Client: I have an antibody Fv and its target, and I want to understand what makes the binder better or worse. The target is a toxin from Oricola sp., and the chain here may be one domain of it.
Target sequence: MAKYQFSKLAERDLEDIADYTVMNFGVFKTREYKALLIQSAKTAANFPSIGRPYTTEHGRIFQRFNVGRHVLFYQPTEQGIFIVRVLHLMMDFDQYLD
Starting binder, VH and then VL: VH: QVQLQQSGAELVRPGTSVKISCKASGYFANFNLFGWVKQRPGHGLEWIGDIQLLLGLENYNEKFKGKATLTADTSSSTAYMQLSSLTSEDSAVYFCATGDALFGYWGQGTTLTVSS VL: DIQMTQSSSSFSVSLGDRTTITCKASEDIGKYLAWFQQKPGNAPRLLISGASKLQTGVPSRFSGSGSGKDYTLSITSLQTEDVATYYCQQFESFKSTFGGGTKLEIK

Consultant: Residues are numbered sequentially along each chain. Everything we discuss is computed: a structure prediction model supplies the poses, and its confidence in each variant's interface stands in for binding, so nothing here is a measurement.

Client: What does the binding site look like?

Consultant: It is greasy and positively charged. Target helices supply Y20, T21, F25, K29, Y33, L36 and I50; strands supply R52, R64, F65, N66, V67 and H88; loops supply G68, R69, L89, M90 and M91. In the starting pose, VH places D50 against R69 and D100 against R52 and R64, with L55 and L57 on F65 and L36. VL covers the side with Y20, F25, H88 and M90.

Client: The first round is VL F91->A. F91, in CDR-L3, packs on target M90, and its backbone hydrogen-bonds to H88. Does binding to the target get worse or better?

Consultant: Better, most likely, so A91 is carried forward. The backbone bond to H88 stays while the packing on M90 goes. Elsewhere, VH L54 now packs on I50. The ring seems dispensable here, though the contacts don't fully say why losing it helps.

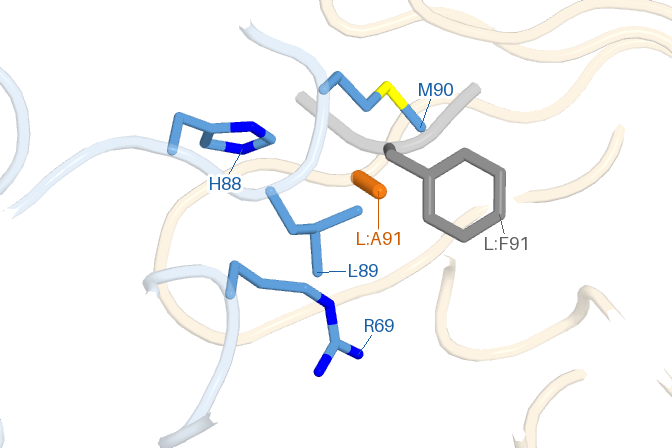
VL F91->A, with the old side chain in gray, the new one in orange and target residues R69, H88, L89 and M90 in blue. Each close-up shows one of several predicted models, with close polar atoms joined by dashes; the text counts only contacts that most of the models share.

Client: Next is VH N32->R, in CDR-H1, where N32 packs on target F65. Does it improve the affinity of this binder?

Consultant: No, predicted affinity drops, and N32 stays. R32 finds no steady contact on the target, and VH Q52 loses its side-chain hydrogen bond to the backbone of N66. A likely reason is that a long positive side chain has little to pair with on a site already rich in arginine.

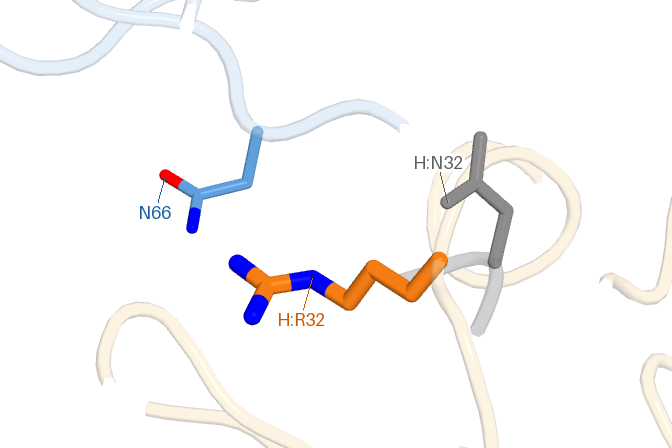
VH N32->R, with the old binder laid onto the new pose and target residue N66 drawn.

Client: VL L33->G, in CDR-L1. L33 only grazes target M90. How do you classify the effect on interface affinity: enhancing, neutral or detrimental?

Consultant: Detrimental, by prediction, so the edit is dropped. G33 grazes M90 just as L33 does, but VL S93 loses its packing on T21 and Y33, and VH Q52 loses its bond to the N66 backbone. L33 may matter more for supporting the binder's own loops than for touching the target.

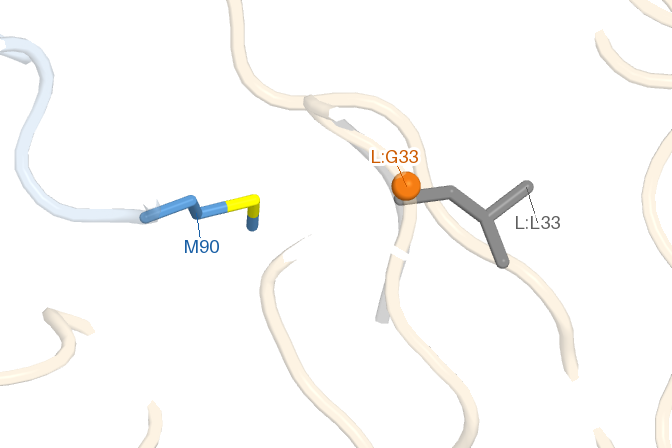
VL L33->G, with target residue M90 drawn.

Client: Thinking about the same position with a large side chain, VL L33->Y. The starting contact is again that slight touch on M90. Worth it?

Consultant: Probably not; binding is predicted to fall, and L33 remains. The touch on M90 is unchanged, and S93 again loses its packing on T21 and Y33. With both a smaller and a larger residue disfavored, the position seems to suit a mid-sized greasy side chain.

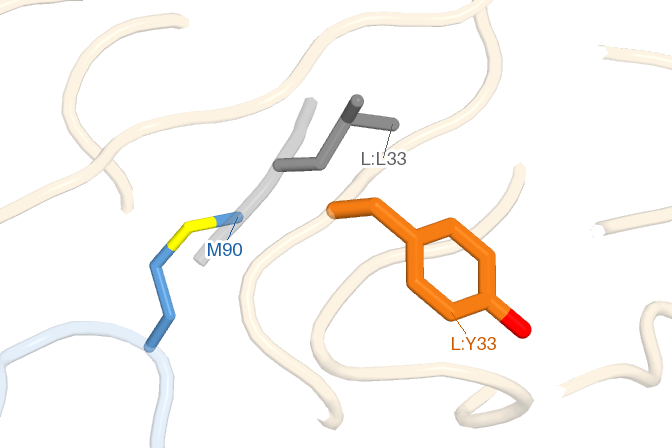
VL L33->Y, with target residue M90 drawn.

Client: VL S93->R, in CDR-L3. S93 hydrogen-bonds to target T21 and packs on T21 and Y33. True or false: this variant binds less tightly than the best design so far?

Consultant: True, it is predicted to bind less tightly, so S93 stays. R93 packs on Y20 and F25 instead, and the bond to T21 is gone. The arginine is bulky and gains no acidic partner, which may be why the new packing doesn't make up for the loss.

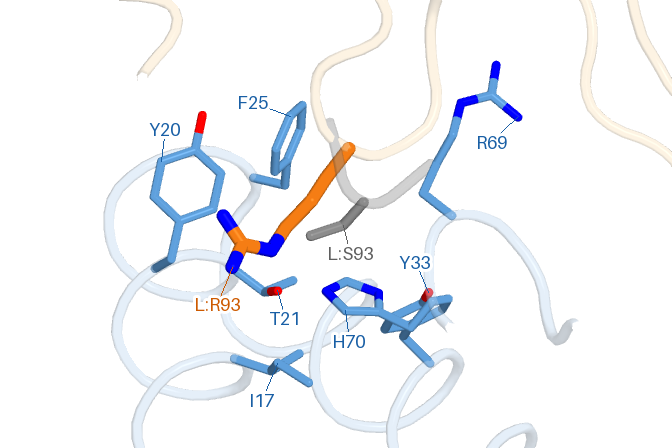
VL S93->R, with target residues I17, Y20, T21, F25, Y33, R69 and H70 drawn.

Client: VL G50->S, in CDR-L2. G50 has only a slight contact with target M90. Does the variant bind more tightly than the best design so far?

Consultant: No; predicted binding is far weaker, and G50 is kept. Yet S50 gains a side-chain hydrogen bond to the backbone of M90, and VL K53 forms a salt bridge with D92. VH D100 does lose its backbone bond to N66, but the contacts don't account for so large a drop.

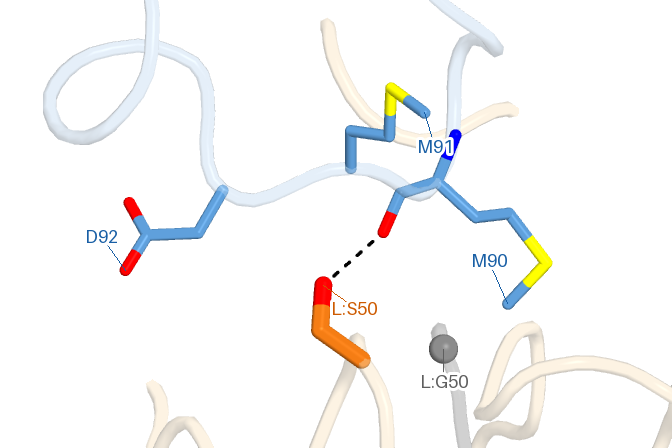
VL G50->S, with target residues M90, M91 and D92 drawn.

Client: VL Y32->H, in CDR-L1. Y32 packs on target H88 and M90. Does binding get worse or better?

Consultant: Most likely neither, so the best design so far keeps Y32. H32 still packs on H88 and adds a hydrogen bond to it, but gives up M90. One aromatic ring replaces another, and the gain and loss plausibly cancel.

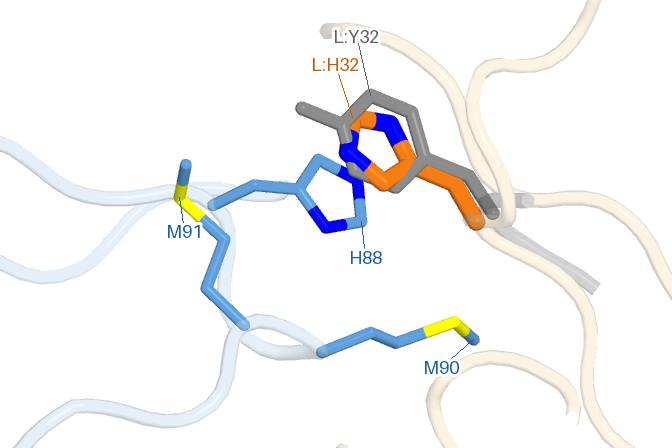
VL Y32->H, with target residues H88, M90 and M91 drawn.

Client: Back to CDR-L2 with VL G50->E, where the glycine just brushes M90. Does this one improve affinity?

Consultant: No, predicted affinity drops sharply, and G50 stays. The model can't place this variant with confidence, so there are no new contacts to interpret. Since serine also does badly here, the position probably has little tolerance for any side chain.

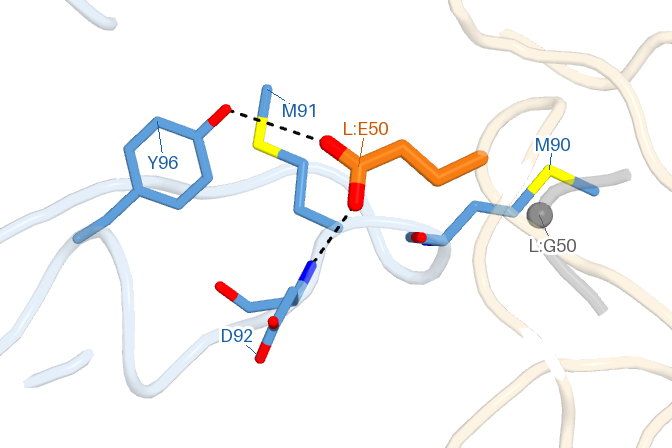
VL G50->E, with target residues M90, M91, D92 and Y96 drawn.

Client: VL S96->K, in CDR-L3. S96 hydrogen-bonds to target R69. Enhancing, neutral or detrimental?

Consultant: Strongly detrimental, by prediction; S96 is kept. Again the model settles on no reliable pose. The likely reason is charge: lysine puts a positive group where the serine meets a positive arginine.

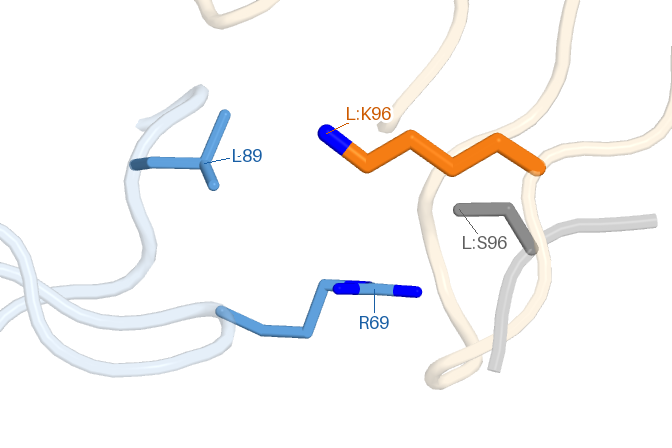
VL S96->K, with target residues R69 and L89 drawn.

Client: Thinking about VL A91->V. A91 now offers a backbone hydrogen bond to target H88 and little else. Worth it?

Consultant: Not for binding; no real change is expected, and A91 stays. V91 packs on R69 and M90, but the backbone bond to H88 disappears. The extra greasy surface seems to be offset by that loss.

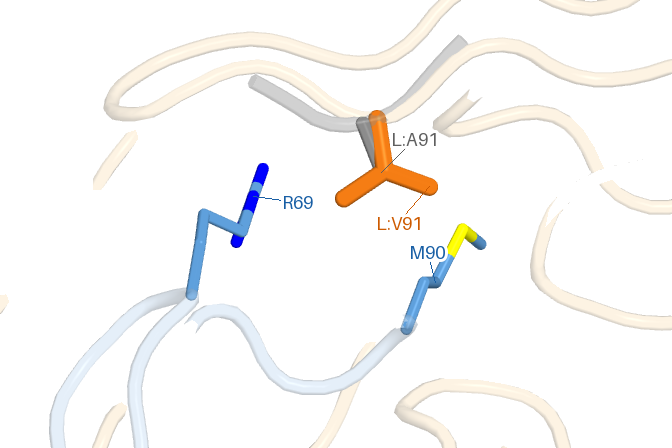
VL A91->V, with target residues R69 and M90 drawn.

Client: VL Y32->A, at the tyrosine that packs on H88 and M90. True or false: it binds less tightly than the best design so far?

Consultant: True, and by a wide margin in the prediction, so Y32 stays. A32 keeps some packing on M90 but loses H88, and VL S93 lets go of T21 altogether. Histidine holds its own here and alanine doesn't, which suggests that the aromatic ring is what counts.

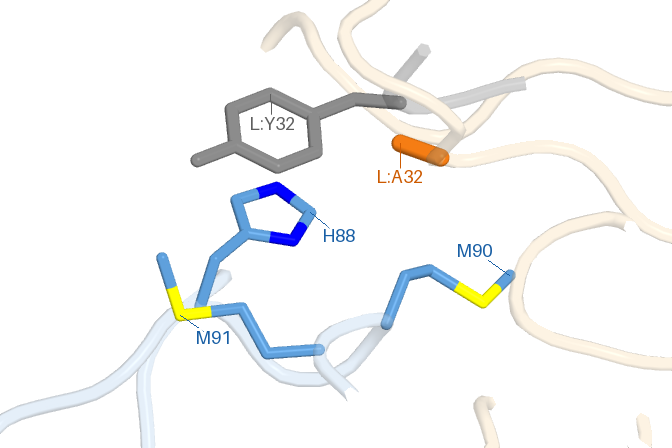
VL Y32->A, with target residues H88, M90 and M91 drawn.

Client: VH L33->S, in CDR-H1. L33 packs on target G68. Does the variant bind more tightly than the best design so far?

Consultant: Yes, it is predicted to bind more tightly, and S33 is carried forward alongside VL A91. S33 itself hardly meets G68. Instead, the side chain of VH Q52 gains a hydrogen bond to the G68 backbone, and VH L102 packs on R69 and L89. The smaller, polar serine may leave its neighbors better placed.

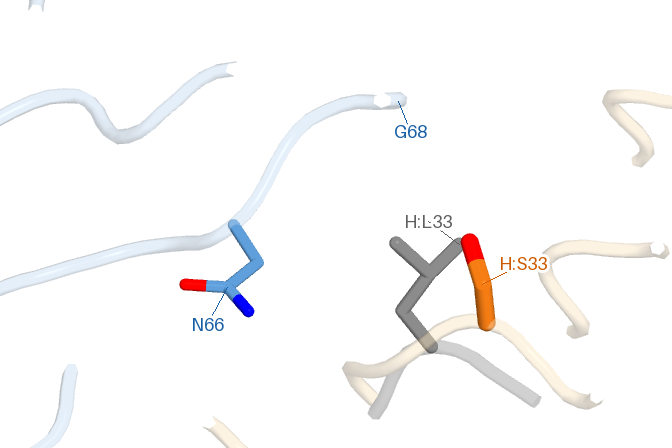
VH L33->S, with target residues N66 and G68 drawn.

Client: VL K95->R, in CDR-L3. K95 packs on target F25. Worse or better?

Consultant: Better, most likely, so R95 joins the best design so far. It keeps the packing on F25, and its backbone adds a hydrogen bond to R69. The positive charge is unchanged, so the added bond is the likelier source of the gain.

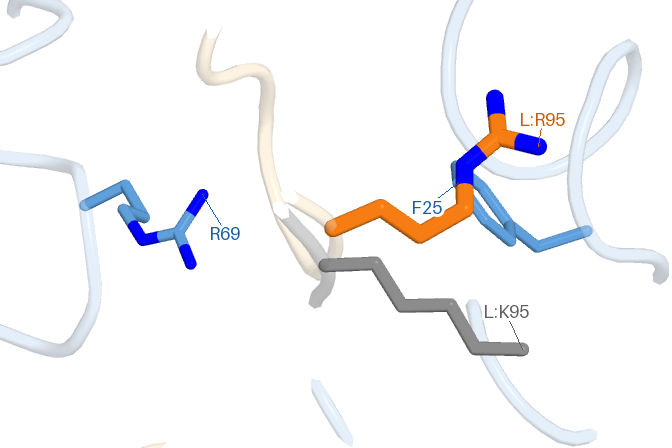
VL K95->R, with target residues F25 and R69 drawn.

Client: VL E92->Y, also in CDR-L3. E92 packs on target Y20 and F25, and its backbone bonds to R69. Does it improve affinity?

Consultant: No, predicted affinity drops, and E92 stays. Y92 still packs on Y20, and its backbone now bonds to Y20, but R95 loses both F25 and R69. New bonds from A91, F94 and VH D100 don't rescue it. Giving up a negative charge on such a positive site may also cost something.

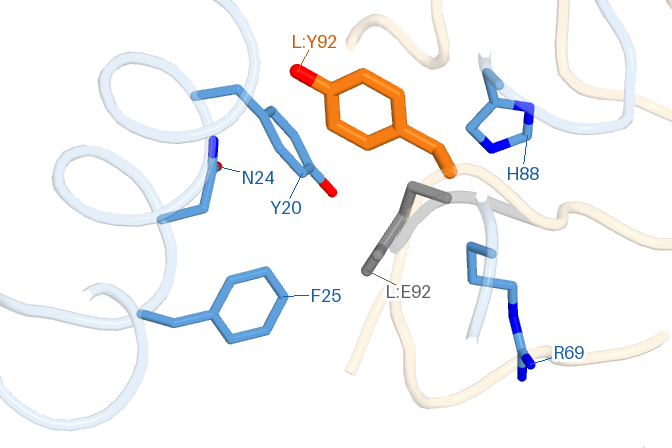
VL E92->Y, with target residues Y20, N24, F25, R69 and H88 drawn.

Client: VL K53->R, in CDR-L2. K53 has no steady contact with the target. Enhancing, neutral or detrimental?

Consultant: Detrimental, by prediction, so K53 stays. That is surprising, because R53 packs on D92 and its side chain hydrogen-bonds to the backbone of M90 and M91. The contacts don't explain the drop.

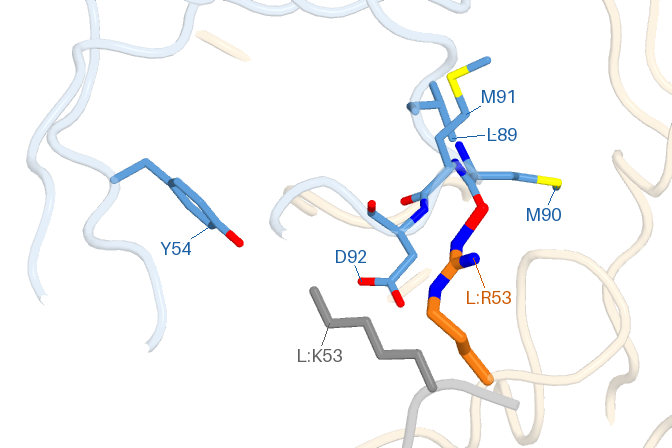
VL K53->R, with target residues Y54, L89, M90, M91 and D92 drawn.

Client: Where does that leave the design?

Consultant: The overall best carries three edits, VL F91->A, VH L33->S and VL K95->R, and is predicted to bind far better than the start.
Final binder, VH and then VL: VH: QVQLQQSGAELVRPGTSVKISCKASGYFANFNSFGWVKQRPGHGLEWIGDIQLLLGLENYNEKFKGKATLTADTSSSTAYMQLSSLTSEDSAVYFCATGDALFGYWGQGTTLTVSS VL: DIQMTQSSSSFSVSLGDRTTITCKASEDIGKYLAWFQQKPGNAPRLLISGASKLQTGVPSRFSGSGSGKDYTLSITSLQTEDVATYYCQQAESFRSTFGGGTKLEIK

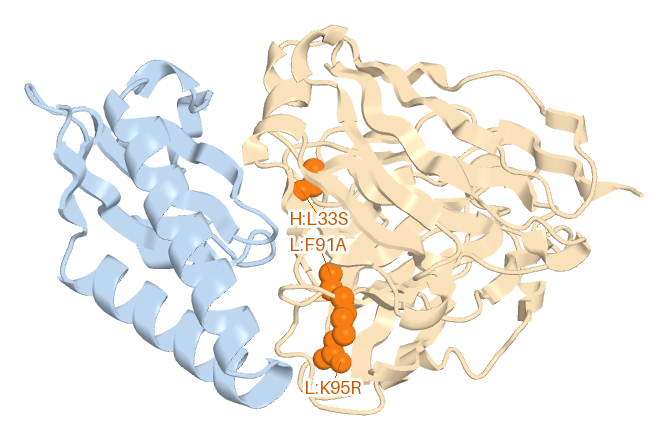
The whole final complex, with the target in pale blue, the binder in pale orange and the side chains that differ from the start as orange spheres.

Client: So what does this target want from a binder?

Consultant: The predictions favor acids facing its arginines: in the final pose, VH D50 pairs with R69 and D100 with R52. They also show greasy side chains on its greasy patches, with VH L54, L55 and L57 on I50, F65, V67 and L36, and VL F94 on F25 and Y33. The side chain of VH Q52 holds the backbone of N66 and G68. None of these residues is edited in any round, so their importance is read from the pose alone.

The edited positions teach more directly. VL 32 wants an aromatic ring: tyrosine and histidine come out level, alanine far behind. VL 91 does better with alanine than phenylalanine, and valine matches alanine. VL 50 wants glycine. VL 33 favors leucine over glycine or tyrosine, and VH 33 favors serine over leucine. Along CDR-L3, serine suits 93 and 96, glutamate beats tyrosine at 92, and arginine beats lysine at 95.

Client: And what should I avoid?

Consultant: Be wary of adding positive charge near the target's arginines: VH N32->R and VL S96->K are both predicted to hurt, though VL K95->R, which swaps one positive residue for another, helps. Avoid side chains at VL 50. And don't judge an edit by its new contacts alone, since VL G50->S and K53->R both gain hydrogen bonds and still fall behind in the predictions.